# Mutating a minibinder against YbeY

The target is the bacterial endoribonuclease YbeY: MRIWISNRQRKITINPEKLRRRAGRILNALGWGKAELSLTLLGDRAMARLNRETFGRRGPTNVIAFPLNAGLAAPESSTDTPKTEDRGPKTGRFVSTPPEMLGEVVISLETTARQAGEGGWPFQELLDFFLIHGILHLLGYDHETPGDEARMTEKTWELMGLLYPRLQK

The starting design is a 75-residue minibinder: MSILERSYKMSKKYLKFYRKNQTKLKSTKDAFLQFRDFLLSEDYDDDYDDDDDDGDDDLLEDFDLWEMFYNFIFV

Here is the predicted structure of the unmutated complex.
């Protein structure tokens, strides 16, 4: 497992080693312990530029995911097996055992801090949510239907319970 | 109770609701609206939640907080 961190902003102080460890725990829990991941941390100006270039939207956003394995299916859940997911034209989802670069997760720390303040959330907790959300998108989770959303929600809170064990009580 | 714990508990209530009603739910927005209506109904009081409710009635505030979280992530 290798997690690349590129911190491209100076407005919000973070601990890169803590972030690396949390991403590693998330990947291990998802069964992707040998995968590689790129994490890029931006301010709002750089994120707004990226958001416009990628989606044609104005302003910054909290997280953008760039998967390299767009044909990946979500891992099976306890409810339904994702092997029957419709993906249209696809690449293989179990192509090999070598380490895989899953893609890039880009987070605006300024947007994260602002939204944490607006919602009354501790910064670290909301950052962890965006990290999980980005990683799950790299793995083929989405939220286009209520079923997809419910599955992503269940996995998100399972991973939050890993990061915050008091939730498991 | 922290915001994290409140949001976690609300998510569990939503997932239980979703599982019982999934054939009737057309979109995530529809699911949230029906879930909100369920939380305010007498049917919720008859449905056992998965933690001891010590008689508070913060369900709507907890739903609004939880929905704000989802709007950060899924919008």
């Amino acid at each position: 497992m290798r997690i690349w961190i590129s911190n491209r902003q100076r407005k919000i102080t973070i601990n890169p080693e803590k972030l690396r460890r949390r991403a590693g725990r998330i990947l291990n829990a998802l069964g992707w312990g040998k995968a590689e991941l790129s994490l890029t941390l931006l301010g709002d100006r750089a994120m707004a530029r990226l958001n416009r270039e990628t989606f044609g939207r104005r302003g910054p956003t909290n997280v953008i995911a760039f998967p390299l394995n767009a044909g990946l299916a979500a891992p099976e859940s306890s409810t339904d097996t994702p092997k029957t997911e419709d993906r249209g034209p696809k690449t293989g989802r179990f192509v090999s055992t070598p380490p895989e670069m899953l893609g890039e997760v880009v987070i605006s720390l300024e947007t994260t801090a602002r939204q944490a303040g607006e919602g009354g959330w501790p910064f670290q907790e909301l950052l962890d949510f965006f990290l999980i959300h980005g990683i799950l998108h790299l793995l083929g989770y989405d939220h286009e239907t209520p079923g997809d959303e419910a599955r992503m929600t269940e996995k998100t809170w399972e991973l939050m319970g890993l990061l915050y064990p008091r939730l498991q009580k | 109770m922290s915001i994290l714990e409140r949001s976690y508990k609300m998510s569990k209530k939503y997932l239980k609701f979703y599982r019982k009603n999934q054939t009737k739910l057309k979109s995530t927005k529809d699911a949230f609206l029906q879930f909100r209506d369920f939380l305010l109904s007498e049917d919720y009081d008859d449905d056992y939640d998965d933690d001891d409710d010590d008689g508070d009635d913060d369900l709507l505030e907890d739903f609004d907080l939880w929905e704000m979280f989802y709007n950060f992530i899924f919008v």

The site on YbeY is largely helical. It offers hydrophobic side chains, including Trp121, Phe129, Trp157 and Leu167, alongside the charged Glu149, Glu154 and Arg166. The binder meets it mainly through its first and third helices.

All structures and binding effects here are computed predictions, not experimental measurements. Each step mutates the parent, the best binder so far.

1. T28P/F72L. Binder Thr28 rests on target Glu149, and Phe72 against target Gln115, Leu126 and Phe130. The variant ranks better and becomes the parent. Pro28 lies along the target's Glu144–Pro146 stretch, while Leu72 gives up Leu126 but keeps a backbone hydrogen bond to target Asn62. A rigid proline may suit that stretch, though neither mutation is tested alone.

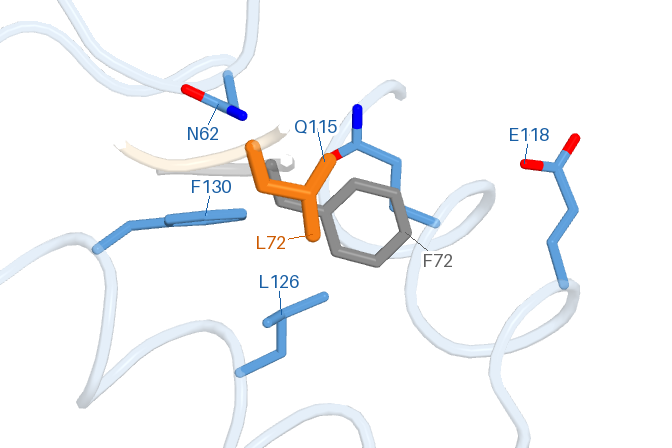
F72L near target Asn62, Gln115 and Phe130, with the old side chain gray, the new one orange and target residues blue. In every panel, a dashed line is a polar contact in that particular model; a bond that most other predictions lack is treated as absent in the text.

2. L25R/L65I. Binder Leu25 sits on target Pro146, and Leu65 grazes target Gly119 and Trp121. Predicted affinity falls. Neither replacement holds a steady contact, and arginine is probably a poorer partner for the nonpolar proline ring.

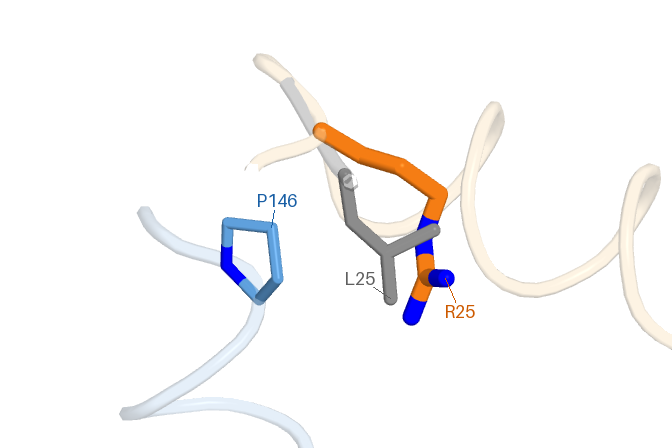
L25R beside target Pro146.

3. L4K/L15Q/L65T. Binder Leu4 nestles among target Trp121, Trp157, Met160, Tyr164 and Leu167. Leu15 meets target Ala150, Thr153 and Glu154, while Leu65 is peripheral. The variant ranks far worse, with no reliable bound structure. Placing lysine in a hydrophobic cluster is a plausible cause, but all three mutations add polarity.

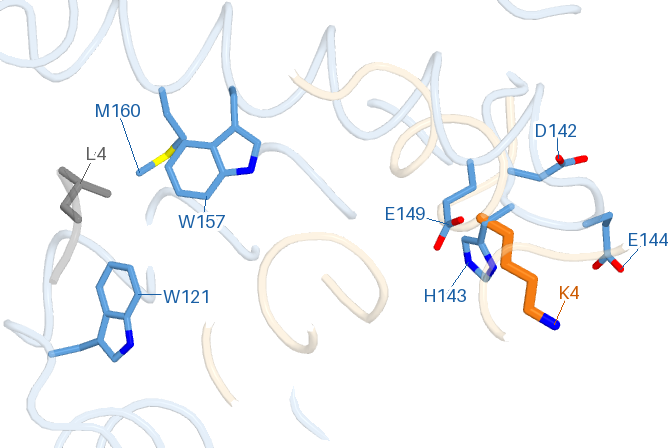
L4K laid onto the parent's pose, with target Trp121, Trp157 and Met160.

4. S2Q/S27I. These binder loop serines only brush target Arg166 and Pro146, respectively. Predicted affinity falls sharply, and the binder cannot be placed with confidence. Such faint contacts do not explain the loss.

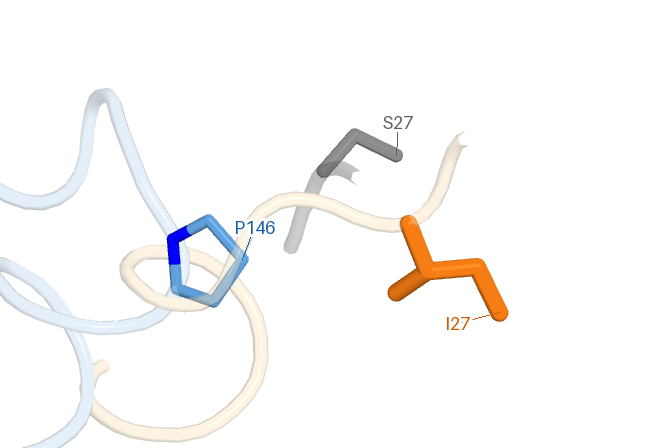
S27I laid onto the parent's pose, with target Pro146.

5. S7K/I73L. Binder Ser7 lies against target Trp121 and Trp157, and Ile73 against target Phe129 and His133. The pair underperforms in silico. Both replacements keep those partners, and Leu73 adds target Phe130 and a backbone hydrogen bond to His133. A charge beside the tryptophans may be costly, but the contacts show no clear cause.

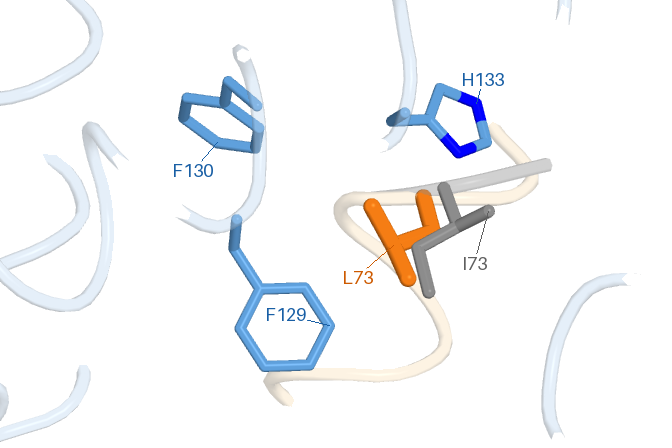
I73L with target Phe129, Phe130 and His133.

6. L4K/Y70K. Binder Leu4 occupies the hydrophobic cluster, and Tyr70 leans on target Glu149. The result ranks far worse and has no dependable pose. L4K is shared with step 3, strengthening the suspicion that the cluster tolerates charge poorly.

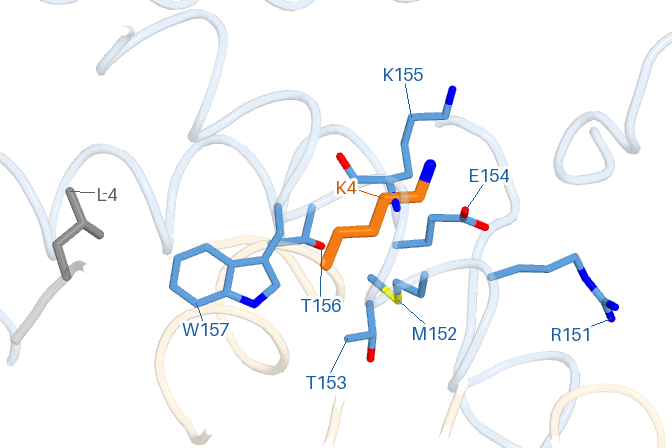
L4K laid onto the parent's pose, with target Arg151 through Trp157.

7. Y70W/L72F/I73V. Binder Tyr70 touches target Glu149, Leu72 meets target Gln115 and Phe130, and Ile73 meets target Phe129 and His133. The ranking is about level, so the parent stays. Trp70 barely reaches Glu149, Phe72 regains target Leu126, and Val73 keeps both partners. Restoring Phe72 at no evident cost hints that Pro28 mattered more in step 1.

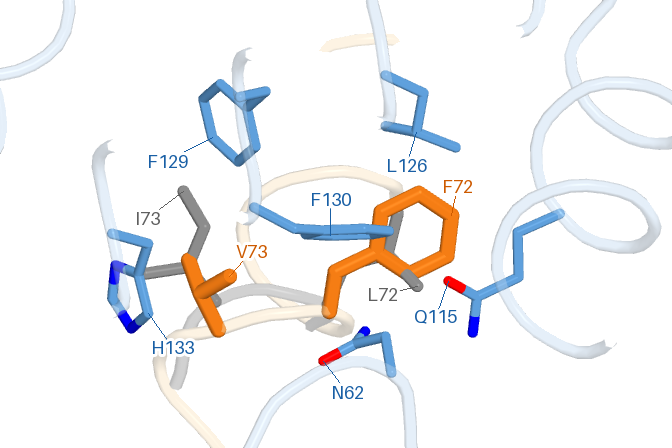
L72F/I73V with target Gln115, Leu126, Phe129, Phe130 and His133.

8. S7L/D43E/F74Y. Binder Ser7 contacts the two target tryptophans, Asp43 has no steady partner, and Phe74 rests on target His143 and Glu149. This combination is predicted to boost binding and becomes the parent. Tyr74 adds target His133 and Met152 and hydrogen bonds to target Thr153, including its backbone. Leu7 offers the tryptophans more nonpolar surface. Either change could account for the gain.

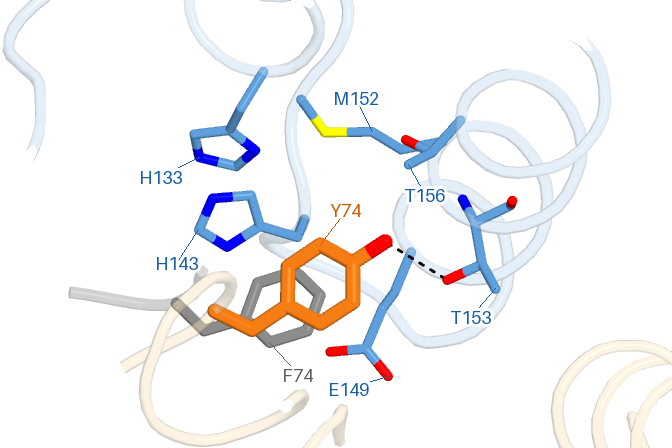
F74Y with target His133, His143, Glu149, Met152 and Thr153.

9. Y8L/Y14T/F69L. Binder Tyr8 lies on target Trp157 and Leu167, Tyr14 hydrogen bonds to target Glu149, and Phe69 presses against target Phe129 and Trp157. Predicted affinity falls steeply. Leu8 keeps its partners, but Thr14 and Leu69 lose steady contact, probably because they lack the reach of the aromatic rings.

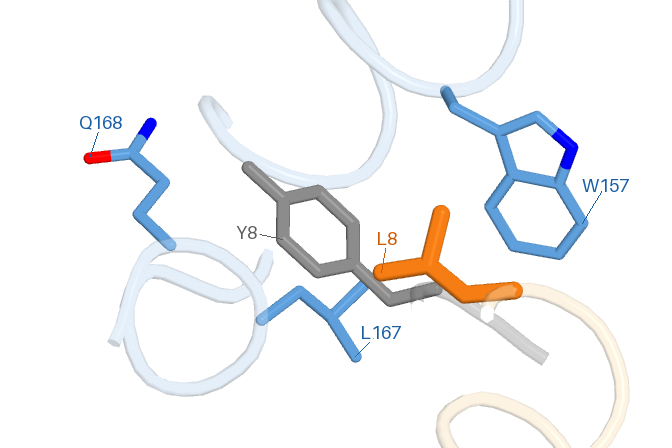
Y8L with target Trp157, Leu167 and Gln168.

10. S2G/Y8L/F69I. Binder Ser2 skims target Arg166, while Tyr8 and Phe69 both touch target Trp157. The variant underperforms badly in silico. Gly2 has no steady contact, Leu8 keeps its partners, and Ile69 trades Trp157 for target Trp121. Together with step 9, this suggests that aromatic packing around Trp157 matters, without separating positions 8 and 69.

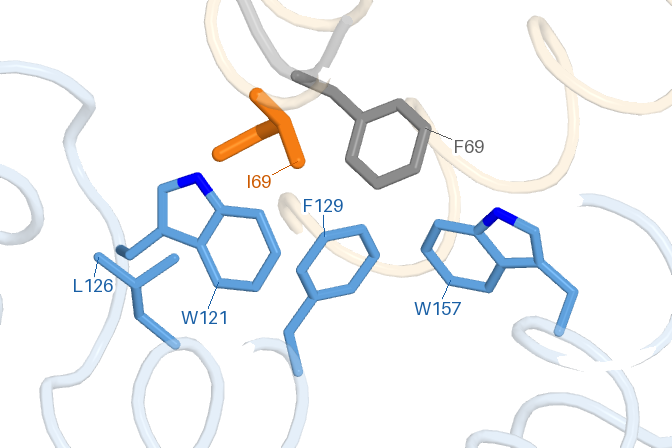
F69I with target Trp121, Phe129 and Trp157.

11. L4F/E5D/Y70F. Binder Leu4 fills the cluster, Glu5 forms a salt bridge with target Arg166, and Tyr70 now hydrogen bonds to target Glu149. The design ranks worse. Asp5 preserves the bridge, Phe70 loses steady contact, and Phe4 shifts from target Tyr164 and Leu167 toward Trp121, Pro122 and Leu126. The ring may fit the cluster less well than leucine.

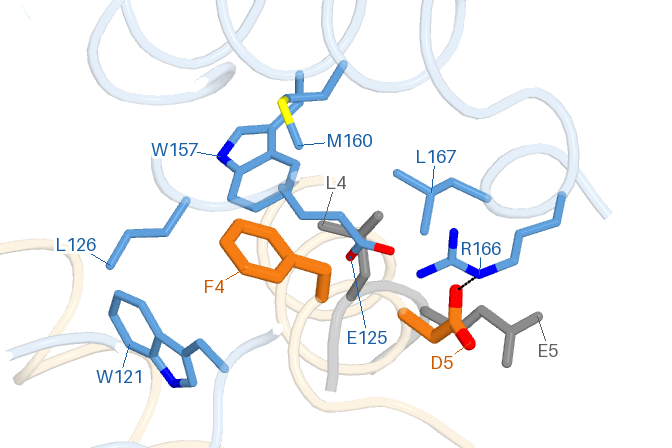
L4F/E5D with target Trp121, Trp157, Arg166 and Leu167.

12. I3L/E42D/Y70W. Binder Ile3 covers target Gly120 and Trp121, Glu42 has no steady partner, and Tyr70 bonds to target Glu149. Predicted affinity is essentially unchanged, and the parent is kept. Leu3 retains Trp121, while Trp70 only grazes Glu149, so the tyrosine's hydrogen bond appears dispensable.

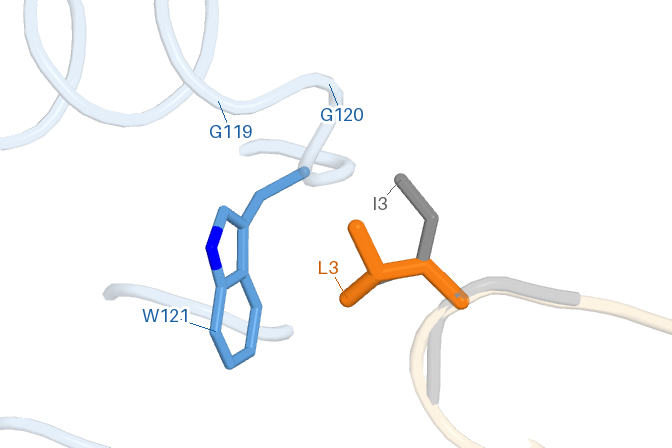
I3L with target Gly119, Gly120 and Trp121.

13. E5P/L15F/L25N. Binder Glu5 pairs with target Arg166, Leu15 meets target Ala150 and Glu154, and Leu25 covers target Pro146. These mutations are predicted to diminish binding greatly, and no trustworthy pose emerges. Proline cannot form the salt bridge and may distort the first helix, though the other two changes could also contribute.

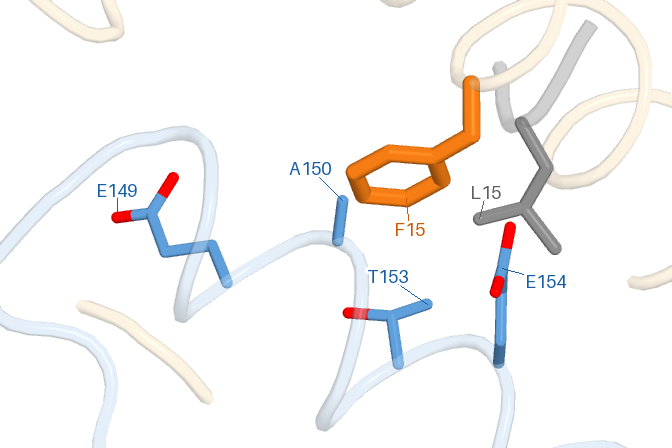
L15F with target Ala150, Thr153 and Glu154.

14. D53G/N71K. Neither Asp53, in a binder loop, nor Asn71, in its third helix, steadily touches the target. The variant ranks about the same and is not carried forward. The replacements also stay clear of the interface, which likely explains the tie.

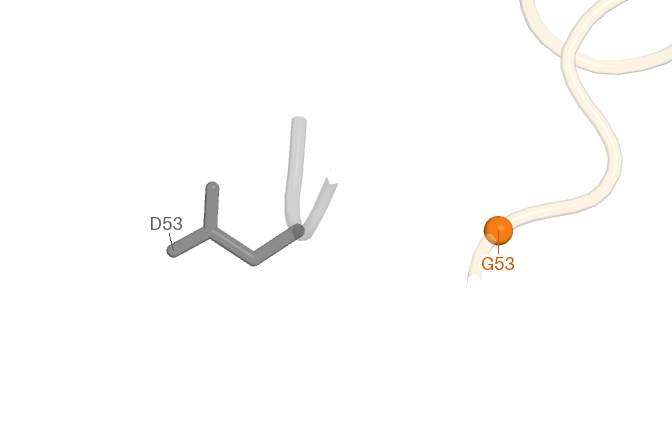
D53G with the parent laid onto the new pose and no target residue close enough to draw.

15. E5M/L25R. Binder Glu5 contacts target Arg166 and Leu167, and Leu25 sits on target Pro146. Predicted affinity falls. Met5 keeps Leu167 but forfeits the salt bridge, and Arg25 scarcely meets Pro146. Both losses may count, and the second echoes step 2.

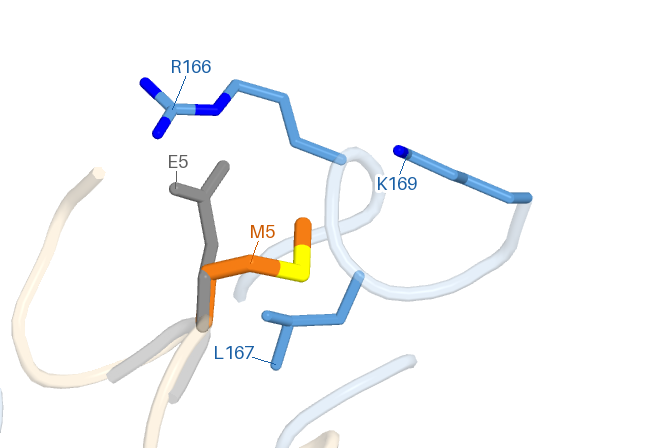
E5M with target Arg166, Leu167 and Lys169.

16. E5N/Y8M/K26W. Binder Glu5 bridges to target Arg166, Tyr8 rests on target Trp157 and Leu167, and Lys26 brushes target Pro146. The design ranks far worse, leaving its placement uncertain. Removing both a charge and an aromatic ring from the first helix may be responsible.

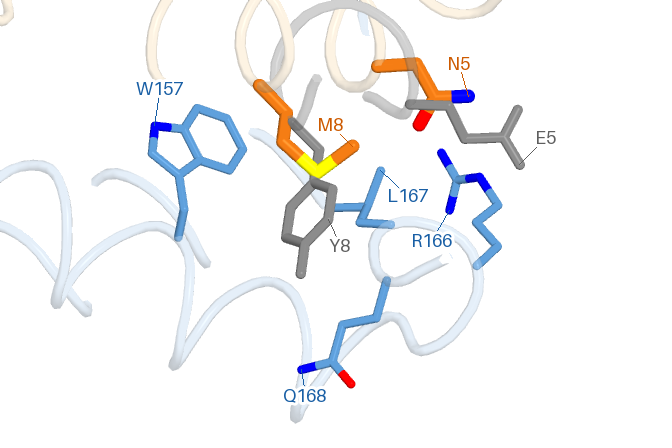
E5N/Y8M with target Trp157, Arg166 and Leu167.

17. A31S/I73V. Binder Ala31 lightly touches target Pro146, and Ile73 now lies against target Phe130 and His133. The variant roughly matches the parent in silico and does not replace it. Ser31 remains marginal, while Val73 contacts target Phe129 and His133. As in step 7, a smaller beta-branched side chain seems sufficient.

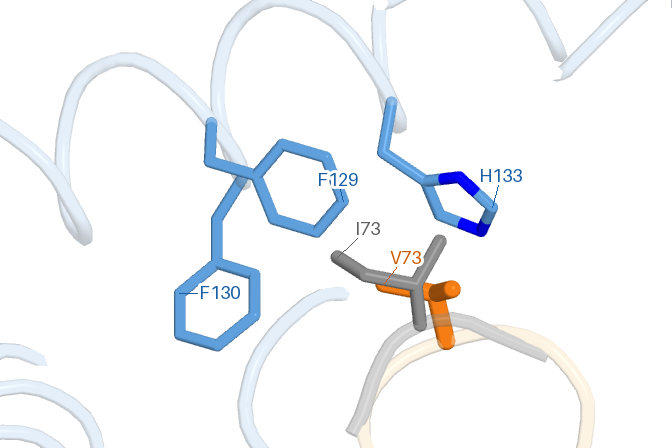
I73V with target Phe129, Phe130 and His133.

18. I3T/L4Q/Y70K. Binder Ile3 covers target Gly120 and Trp121, Leu4 fills the cluster, and Tyr70 bonds to target Glu149. Predicted affinity falls a long way. Thr3 keeps Trp121, Gln4 hydrogen bonds to target Glu125, and Lys70 forms a salt bridge with Glu149. However, Gln4 abandons most of the cluster, and the new polar bonds apparently cannot repay the lost packing.

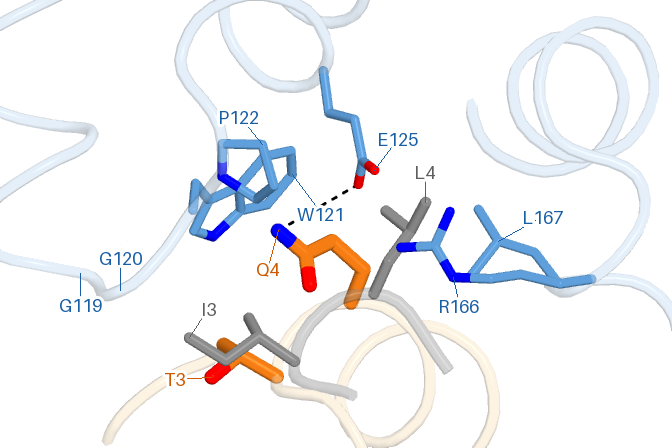
I3T/L4Q with target Gly120, Trp121 and Glu125.

The best design comes from step 8. It carries S7L/T28P/D43E/F72L/F74Y and ranks far better than the start, with a confidently predicted interface.

Its sequence is: MSILERLYKMSKKYLKFYRKNQTKLKSPKDAFLQFRDFLLSEEYDDDYDDDDDDGDDDLLEDFDLWEMFYNLIYV

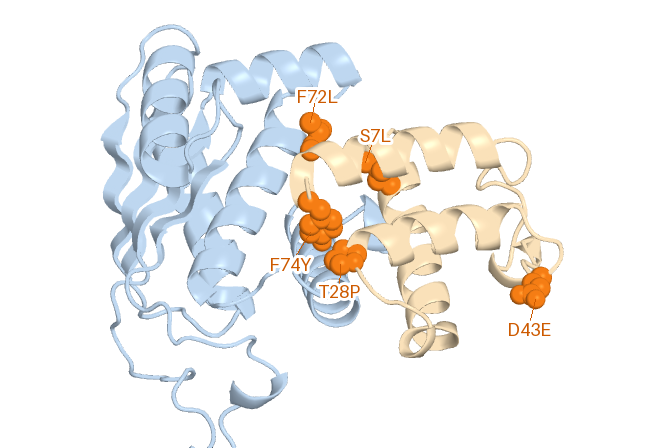
The final complex, with the target pale blue, the binder pale orange and side chains that differ from the start as orange spheres.

Against YbeY, the predictions favor a hydrophobic face built around target Trp157: leucines at binder positions 4 and 7, with aromatic rings at 8 and 69. Around it, they favor an acid at position 5 for target Arg166, Tyr14 for target Glu149, and Tyr74 for target Thr153. Binder Leu25 and Pro28 give target Pro146 nonpolar partners, and Leu15 does the same for target Ala150. Since every step combines mutations, these assignments are inferences.

There appears to be room for isoleucine or leucine at binder position 3, tyrosine or tryptophan at 70, leucine or phenylalanine at 72, and isoleucine or valine at 73. The predictions argue against polar or bulkier residues at position 4, losing the acid at 5, shrinking the aromatics beside target Trp157, and putting a polar side chain at 25.